Designing a nanobody against a monoheme cytochrome c

A protein surface that mixes lysines, acidic groups and exposed nonpolar side chains poses an awkward chemical problem, because a partner must cover the greasy patches without stranding nearby charges away from water. The target here, a monoheme cytochrome c from Alteromonadales, presented such a surface, built largely from helices. Every complex described below was modeled, and every binding outcome was a prediction rather than a measurement.

Target sequence: MKKILLTLVAGTLLASTAQAHNFEDAKDAIQYRQSGFSLIAYNFGDMGAMMKGKKPFDAETFAMRAKNVAALSHIPFEGFIDGSDKGDTEALAKVWQDKADFDAKMKTFQENAAILATVAQKGDQAEIKQAFMDTGKSCKGCHDVYKKD

Starting nanobody sequence: QVQLVESGGGLVQAGGSLRLSCAASGRIFSNYAMGWFRQAPGKEREFVAAISRFNGITYYADSVKGRFTISRDNAKNTVYLQMNSLKPEDTAVYYCAALIIAIGDDDDRELVSYWGQGTQVTVSS

Backbone model:
Amino acid sequence: MKKILLTLVAGTLLASTAQAHNFEDAKDAIQYRQSGFSLIAYNFGDMGAMMKGKKPFDAETFAMRAKNVAALSHIPFEGFIDGSDKGDTEALAKVWQDKADFDAKMKTFQENAAILATVAQKGDQAEIKQAFMDTGKSCKGCHDVYKKD
Amino acid sequence: QVQLVESGGGLVQAGGSLRLSCAASGRIFSNYAMGWFRQAPGKEREFVAAISRFNGITYYADSVKGRFTISRDNAKNTVYLQMNSLKPEDTAVYYCAALIIAIGDDDDRELVSYWGQGTQVTVSS
Repeated sequence: MKKILLTLVAGTLLASTAQAHNFEDAKDAIQYRQSGFSLIAYNFGDMGAMMKGKKPFDAETFAMRAKNVAALSHIPFEGFIDGSDKGDTEALAKVWQDKADFDAKMKTFQENAAILATVAQKGDQAEIKQAFMDTGKSCKGCHDVYKKD
Repeated sequence: QVQLVESGGGLVQAGGSLRLSCAASGRIFSNYAMGWFRQAPGKEREFVAAISRFNGITYYADSVKGRFTISRDNAKNTVYLQMNSLKPEDTAVYYCAALIIAIGDDDDRELVSYWGQGTQVTVSS
């Protein structure tokens, strides 16, 4: 009985994770992650413009942009299904060859984006700049290894 | 492996003008902000100018505001630095840079993914 329950639980967990990515094909997965990254880039870039005075700094808008980056940081990860290194993509096959490192870099980005969202609500400009730079460095870290030149 | 190719450096008299060019791949232009840094002998590499990839917002170091203009030509995948009213203090090696994002200060150095080889600018008095 206990061995059968352990097997069913393991199989159920694997099936549950597989069903979270119900893309019809690789093209849909690629479009999904590319759209997610475009939204991240816009929100993060708008924060940068406000920090440097290229547009008025509005604390509510800035905090909202940071929350968007944090939430969006989880979205593109779902789009890296098997076989989606082919087609209209800038992702290198290394994503799937070095999956543990790719996952670690995505997690670092997600963690830094979450810190930025928290710090953006406080209004301390030195902490905000540090969290913004840390998030930017985690973007760079993944791009340098896993994106086509 | 060269991703950024600078040109246009040289010797110029104080008060003169020079235009630097940096050619990059289309993937760099679509994914990165573009900028210029400079390094004088015995000094750290310092920010000069950057242009955002999203909306063309430009950033300048205080020491070059009003004298230098950064621009980009997306059809040629080229970024330019027009340098006017040059001073001997502008003498440096100028580096093209591709950055994940530009905020317009020396900390942008930490966000550079690709550096050019550098081009020497010498301003004689």

Residues were numbered sequentially along each chain, without an antibody numbering scheme, and all mutations were in the nanobody. Its third complementarity-determining loop, CDR3, supplied most of the starting interface, flanked by CDR1 and CDR2.

The first candidate, I103P+Y114L, was strongly disfavored by the calculation. In the starting CDR3, I103 had rested against target K129 and F132, and Y114 had hydrogen-bonded to target D149. The mutant could not be placed reliably on the target. Proline's backbone restriction or the missing tyrosine hydroxyl might have been responsible.

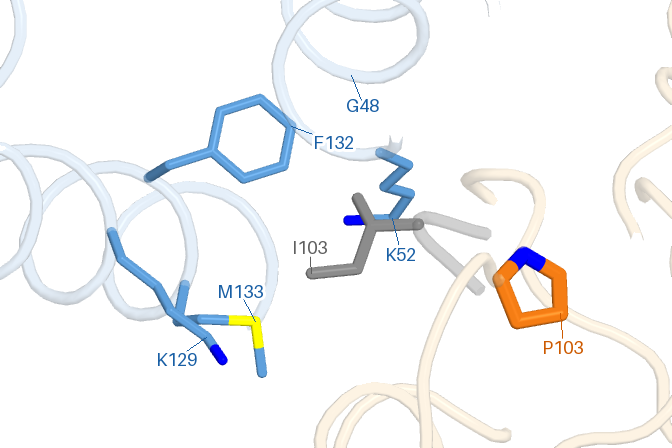
I103P is shown near target K52, K129 and F132, with the old side chain gray, the new one orange and target residues blue. These views use one predicted model apiece and draw its polar contacts as dashes; the text follows the consensus of the predictions, so the two can differ.

I101E+I103L was predicted to be beneficial and became the best design so far. E101 kept the isoleucine's contacts with target F44 and F132 and added G45. L103 still touched target K129 and F132 but also reached G48 and K52. Leucine branches farther from the backbone than isoleucine, which may have suited this spot, although the gain could not be assigned to either mutation.

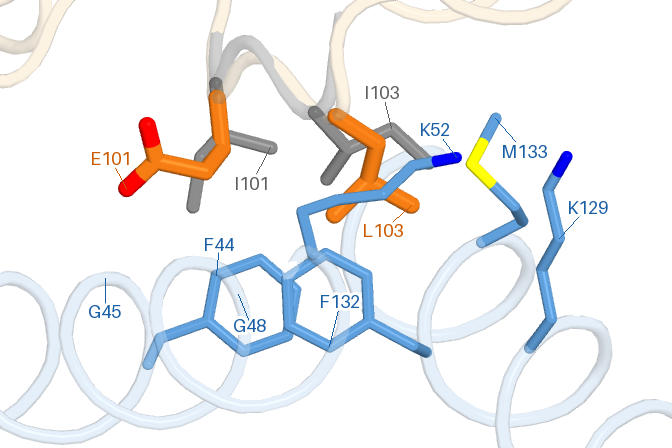
I101E and I103L are shown with target F44, G45, G48, K52, K129 and F132.

The candidate N31Y+I57Y was inferior by the score. In CDR1, Y31 lay against target E90 and K147 but lacked the hydrogen bonds N31 had made to both. In CDR2, Y57 kept the contact with target K54 and added A49. The extra packing perhaps failed to repay the lost polar bonds.

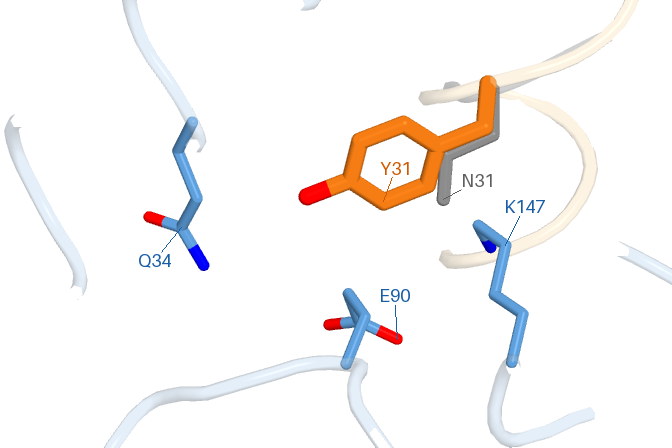
N31Y is shown with target Q34, E90 and K147.

N31I+Y59W was predicted to destabilize the complex severely. I31 touched target K147, but its hydrocarbon side chain could not hydrogen-bond to that lysine or to E90. In CDR2, W59 met the same target residues as the tyrosine, K52 and K54, so the larger ring found no new partner.

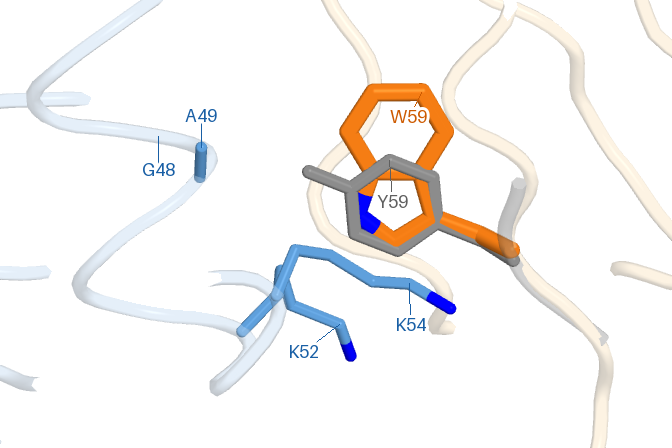
Y59W is shown with target G48, A49, K52 and K54.

The calculation favored I28T+S113R, and both mutations were carried forward. Position 28 in CDR1 went from grazing target D149 to making no lasting contact. In CDR3, S113 had offered a hydrogen bond to target D144, whereas R113 formed salt bridges with D144 and D149 and hydrogen-bonded to the backbone of H143 and K147. Its long, positive side chain was the likelier source of the gain. Nanobody R27 also acquired a salt bridge to target E90.

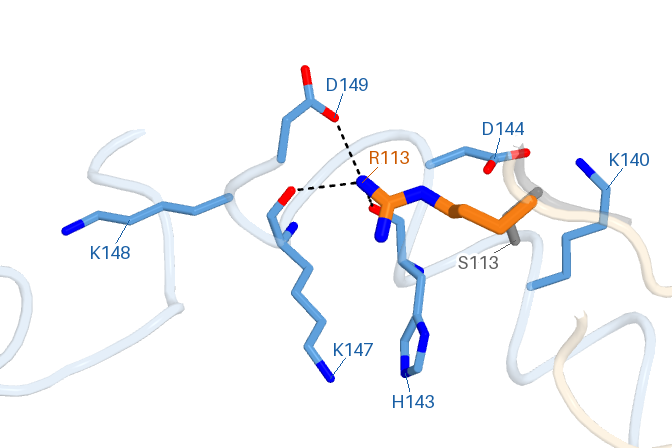
S113R is shown with target H143, D144, K147 and D149.

I100N+Y114K was predicted to be highly damaging and yielded no dependable model of the complex. I100 in CDR3 had nestled against target C139, K140 and H143, where a polar amide may have been a poor substitute. Lysine at 114 might have been expected to pair with target D149, but the models could not show whether it did.

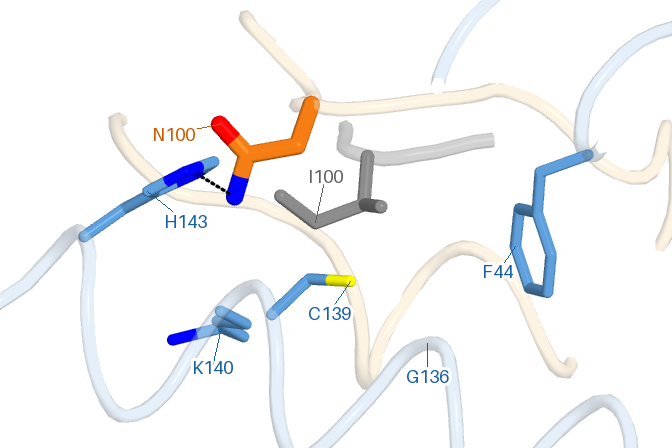
I100N is shown with target C139, K140 and H143.

R53N+E101I, which restored the original residue at 101, was disfavored by the calculation. N53 in CDR2 gave up a marginal contact with target A41. I101 still touched target F44 and F132 but not G45, and nanobody L103 lost a contact with target M51. This was consistent with a preference for glutamate at 101, though R53N confounded the comparison.

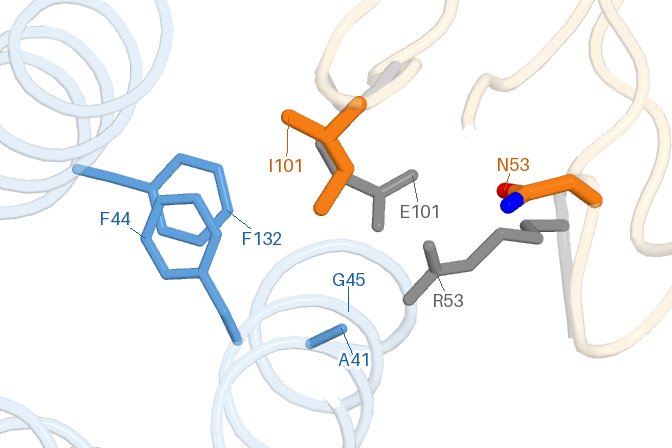
R53N and E101I are shown with target A41, F44, G45 and F132.

The candidate Y59F+L103F was far inferior by the score. F59 preserved the tyrosine's packing on target K52 and K54. F103 gained target F44 and a backbone hydrogen bond to K52 but lost M51 and K129, while nanobody E101 parted from target F132. The bulky ring may have displaced its neighbors in the loop.

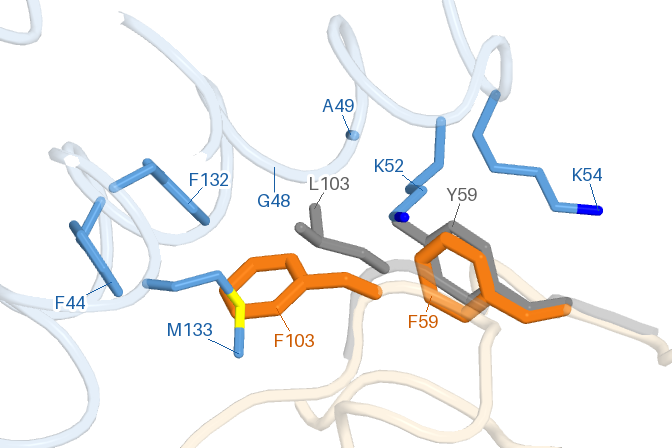
Y59F and L103F are shown with target F44, G48, K52, K54 and F132.

S52N+F54I, both in CDR2, was predicted to be advantageous and became the best design so far. Neither residue at position 52 held a steady contact with the target, and I54 covered target A41 and Y42 just as the phenylalanine had. Elsewhere, nanobody R113 gained packing on target K147, while E101 lost target G45 and L103 lost target M51. The contacts did not explain the improvement.

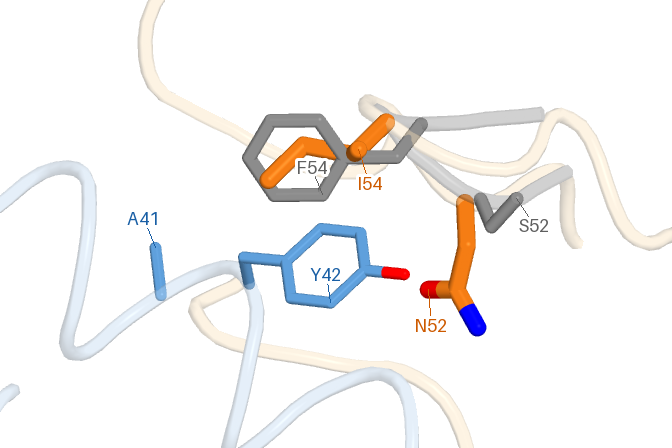
S52N and F54I are shown with target A41 and Y42.

E101D+R113K was predicted to be highly deleterious, although both mutations conserved charge. No trustworthy binding geometry emerged. Aspartate has less reach than the glutamate that had touched target F44 and F132, and lysine lacks the branched, flat group with which arginine had engaged target D144, D149 and the nearby backbone. Charge alone was apparently insufficient at one or both positions.

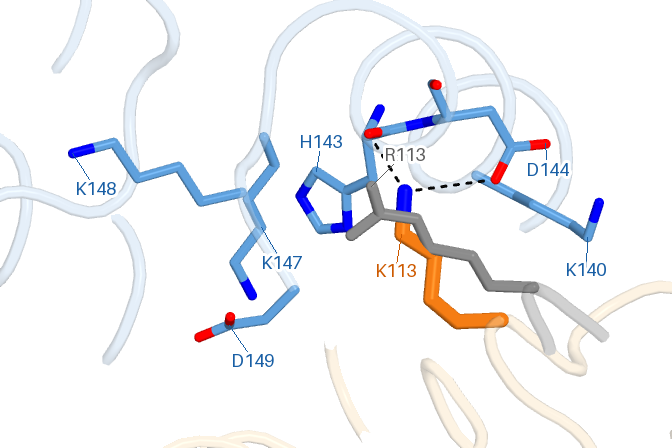
R113K is shown with target H143, D144, K147 and D149.

The calculation strongly disfavored L103N+D107E. In CDR3, E107 maintained the aspartate's salt bridge to target K129. N103 still touched target K52 and F132 but lost G48 and K129, suggesting that a small polar side chain filled this space less well than leucine.

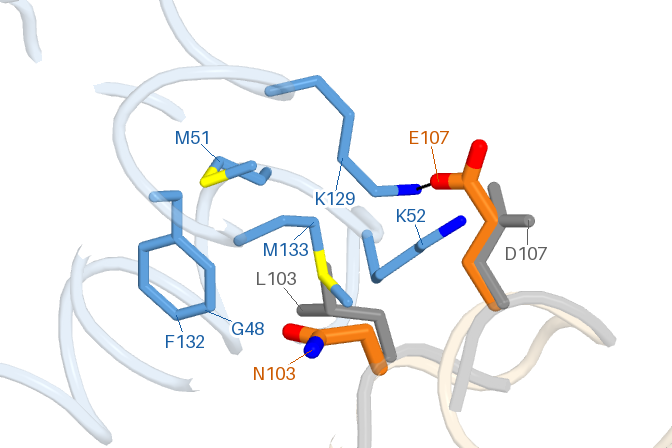
L103N and D107E are shown with target G48, K52, K129 and F132.

I100Q+D105Q was predicted to be very damaging, and its position on the target was left uncertain. It put an amide where isoleucine had packed against target C139, K140 and H143, and removed the charge that CDR3 residue D105 had paired with target K129. Either loss could have mattered.

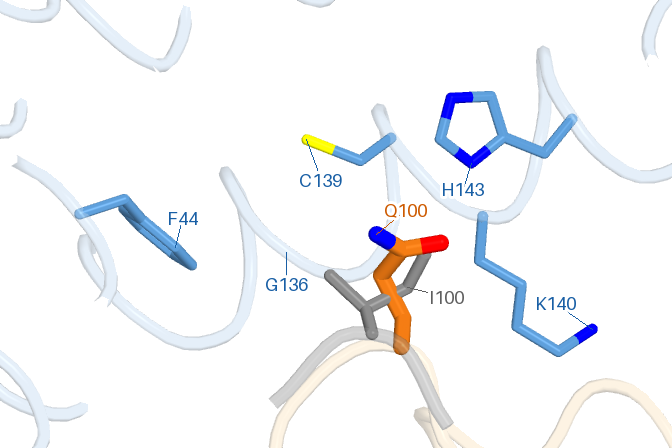
I100Q is shown with target C139, K140 and H143.

E110D+R113W was predicted to destabilize the complex greatly, again without a convincing pose. The shorter acid at CDR3 position 110 may have struggled to reproduce the packing and salt bridge with target K137. Tryptophan had no charge to offer target D144 and D149.

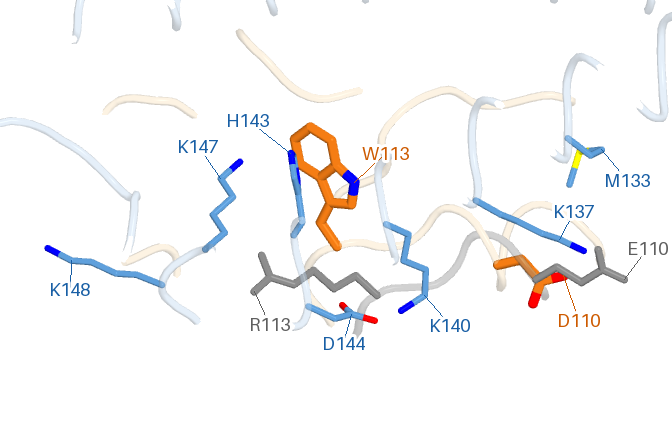
E110D and R113W are shown with target K137, H143, D144 and K147.

By the score, E101S+R113Q was markedly inferior. S101 touched target F44 but no longer F132. Q113 hydrogen-bonded to target H143 and D144, but the arginine's salt bridges were gone, and nanobody N31 lost its bond to target E90. New polar contacts elsewhere apparently did not compensate.

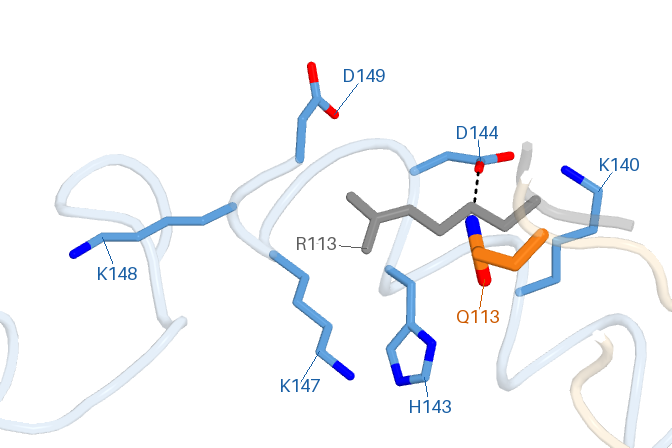
R113Q is shown with target K140, H143, D144 and D149.

N31H+L111Q was predicted to be strongly deleterious. H31 exchanged the hydrogen bond to target E90 for one to K147. In CDR3, Q111 kept the leucine's contacts with target M133 and G136 but lost K137, and nanobody Y32 stopped packing on target H143. An amide plausibly made a poorer cover than leucine for methionine and the hydrocarbon stem of lysine.

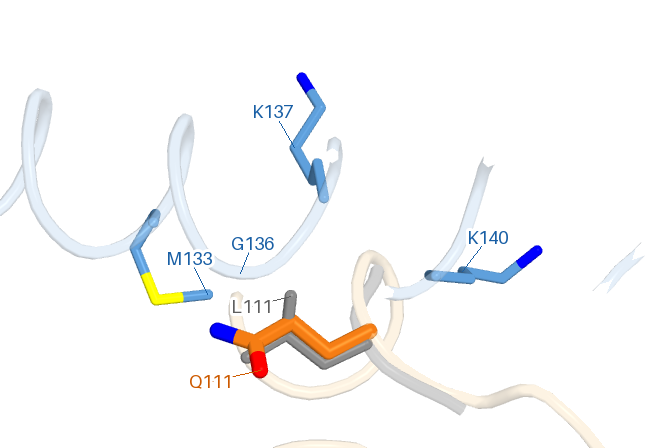
L111Q is shown with target M133, G136 and K137.

The candidate I100T+R113N was heavily disfavored by the calculation. T100 only brushed target C139, K140 and H143, where isoleucine had packed. N113 hydrogen-bonded to target D144 and the backbone of K140 but could form no salt bridge, and nanobody R27 lost its pairing with target E90. Both smaller side chains seemed to leave their sites underused.

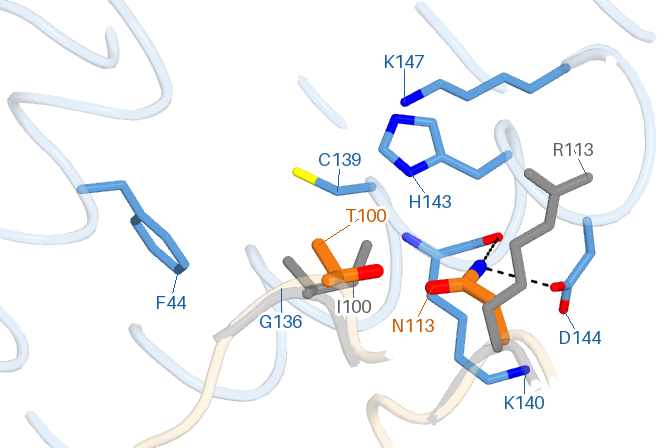
I100T and R113N are shown with target C139, K140, H143 and D144.

The best design overall therefore carried I28T+S52N+F54I+I101E+I103L+S113R. It had a confidently modeled interface and was far superior to the starting nanobody by the score.

Final nanobody sequence: QVQLVESGGGLVQAGGSLRLSCAASGRTFSNYAMGWFRQAPGKEREFVAAINRINGITYYADSVKGRFTISRDNAKNTVYLQMNSLKPEDTAVYYCAALIEALGDDDDRELVRYWGQGTQVTVSS

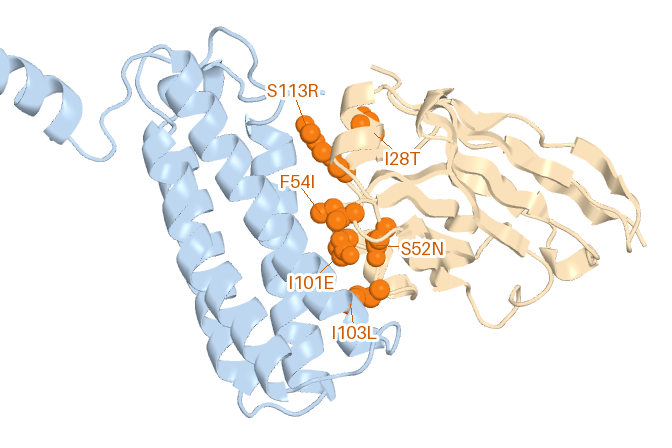
The final complex is shown with the target pale blue, the nanobody pale orange and side chains that differ from the start as orange spheres.

The predictions favored a binder whose CDR3 combined fitted aliphatic side chains with well-placed charges, though paired mutations made each preference an inference. Nanobody I100 covered target C139, K140 and H143, L103 lay between target K52 and F132, and L111 covered target M133 and K137. Glutamate at 101 reached target F44 and F132. Acids at 105, 107 and 110 met target K129 and K137, while arginine at 113 bridged target D144 and D149 with support from tyrosine at 114. Outside CDR3, the favored design used asparagine at 31 and arginine at 27 against target E90, isoleucine at 54 against target A41 and Y42, and tyrosine at 59 against target K52 and K54.

The predictions argued against polar residues at nanobody positions 100, 103 and 111, proline or phenylalanine at 103, shorter side chains at 101 and 110, and bulkier or nonpolar ones at 31. They also argued against giving up arginine at 113, even for lysine.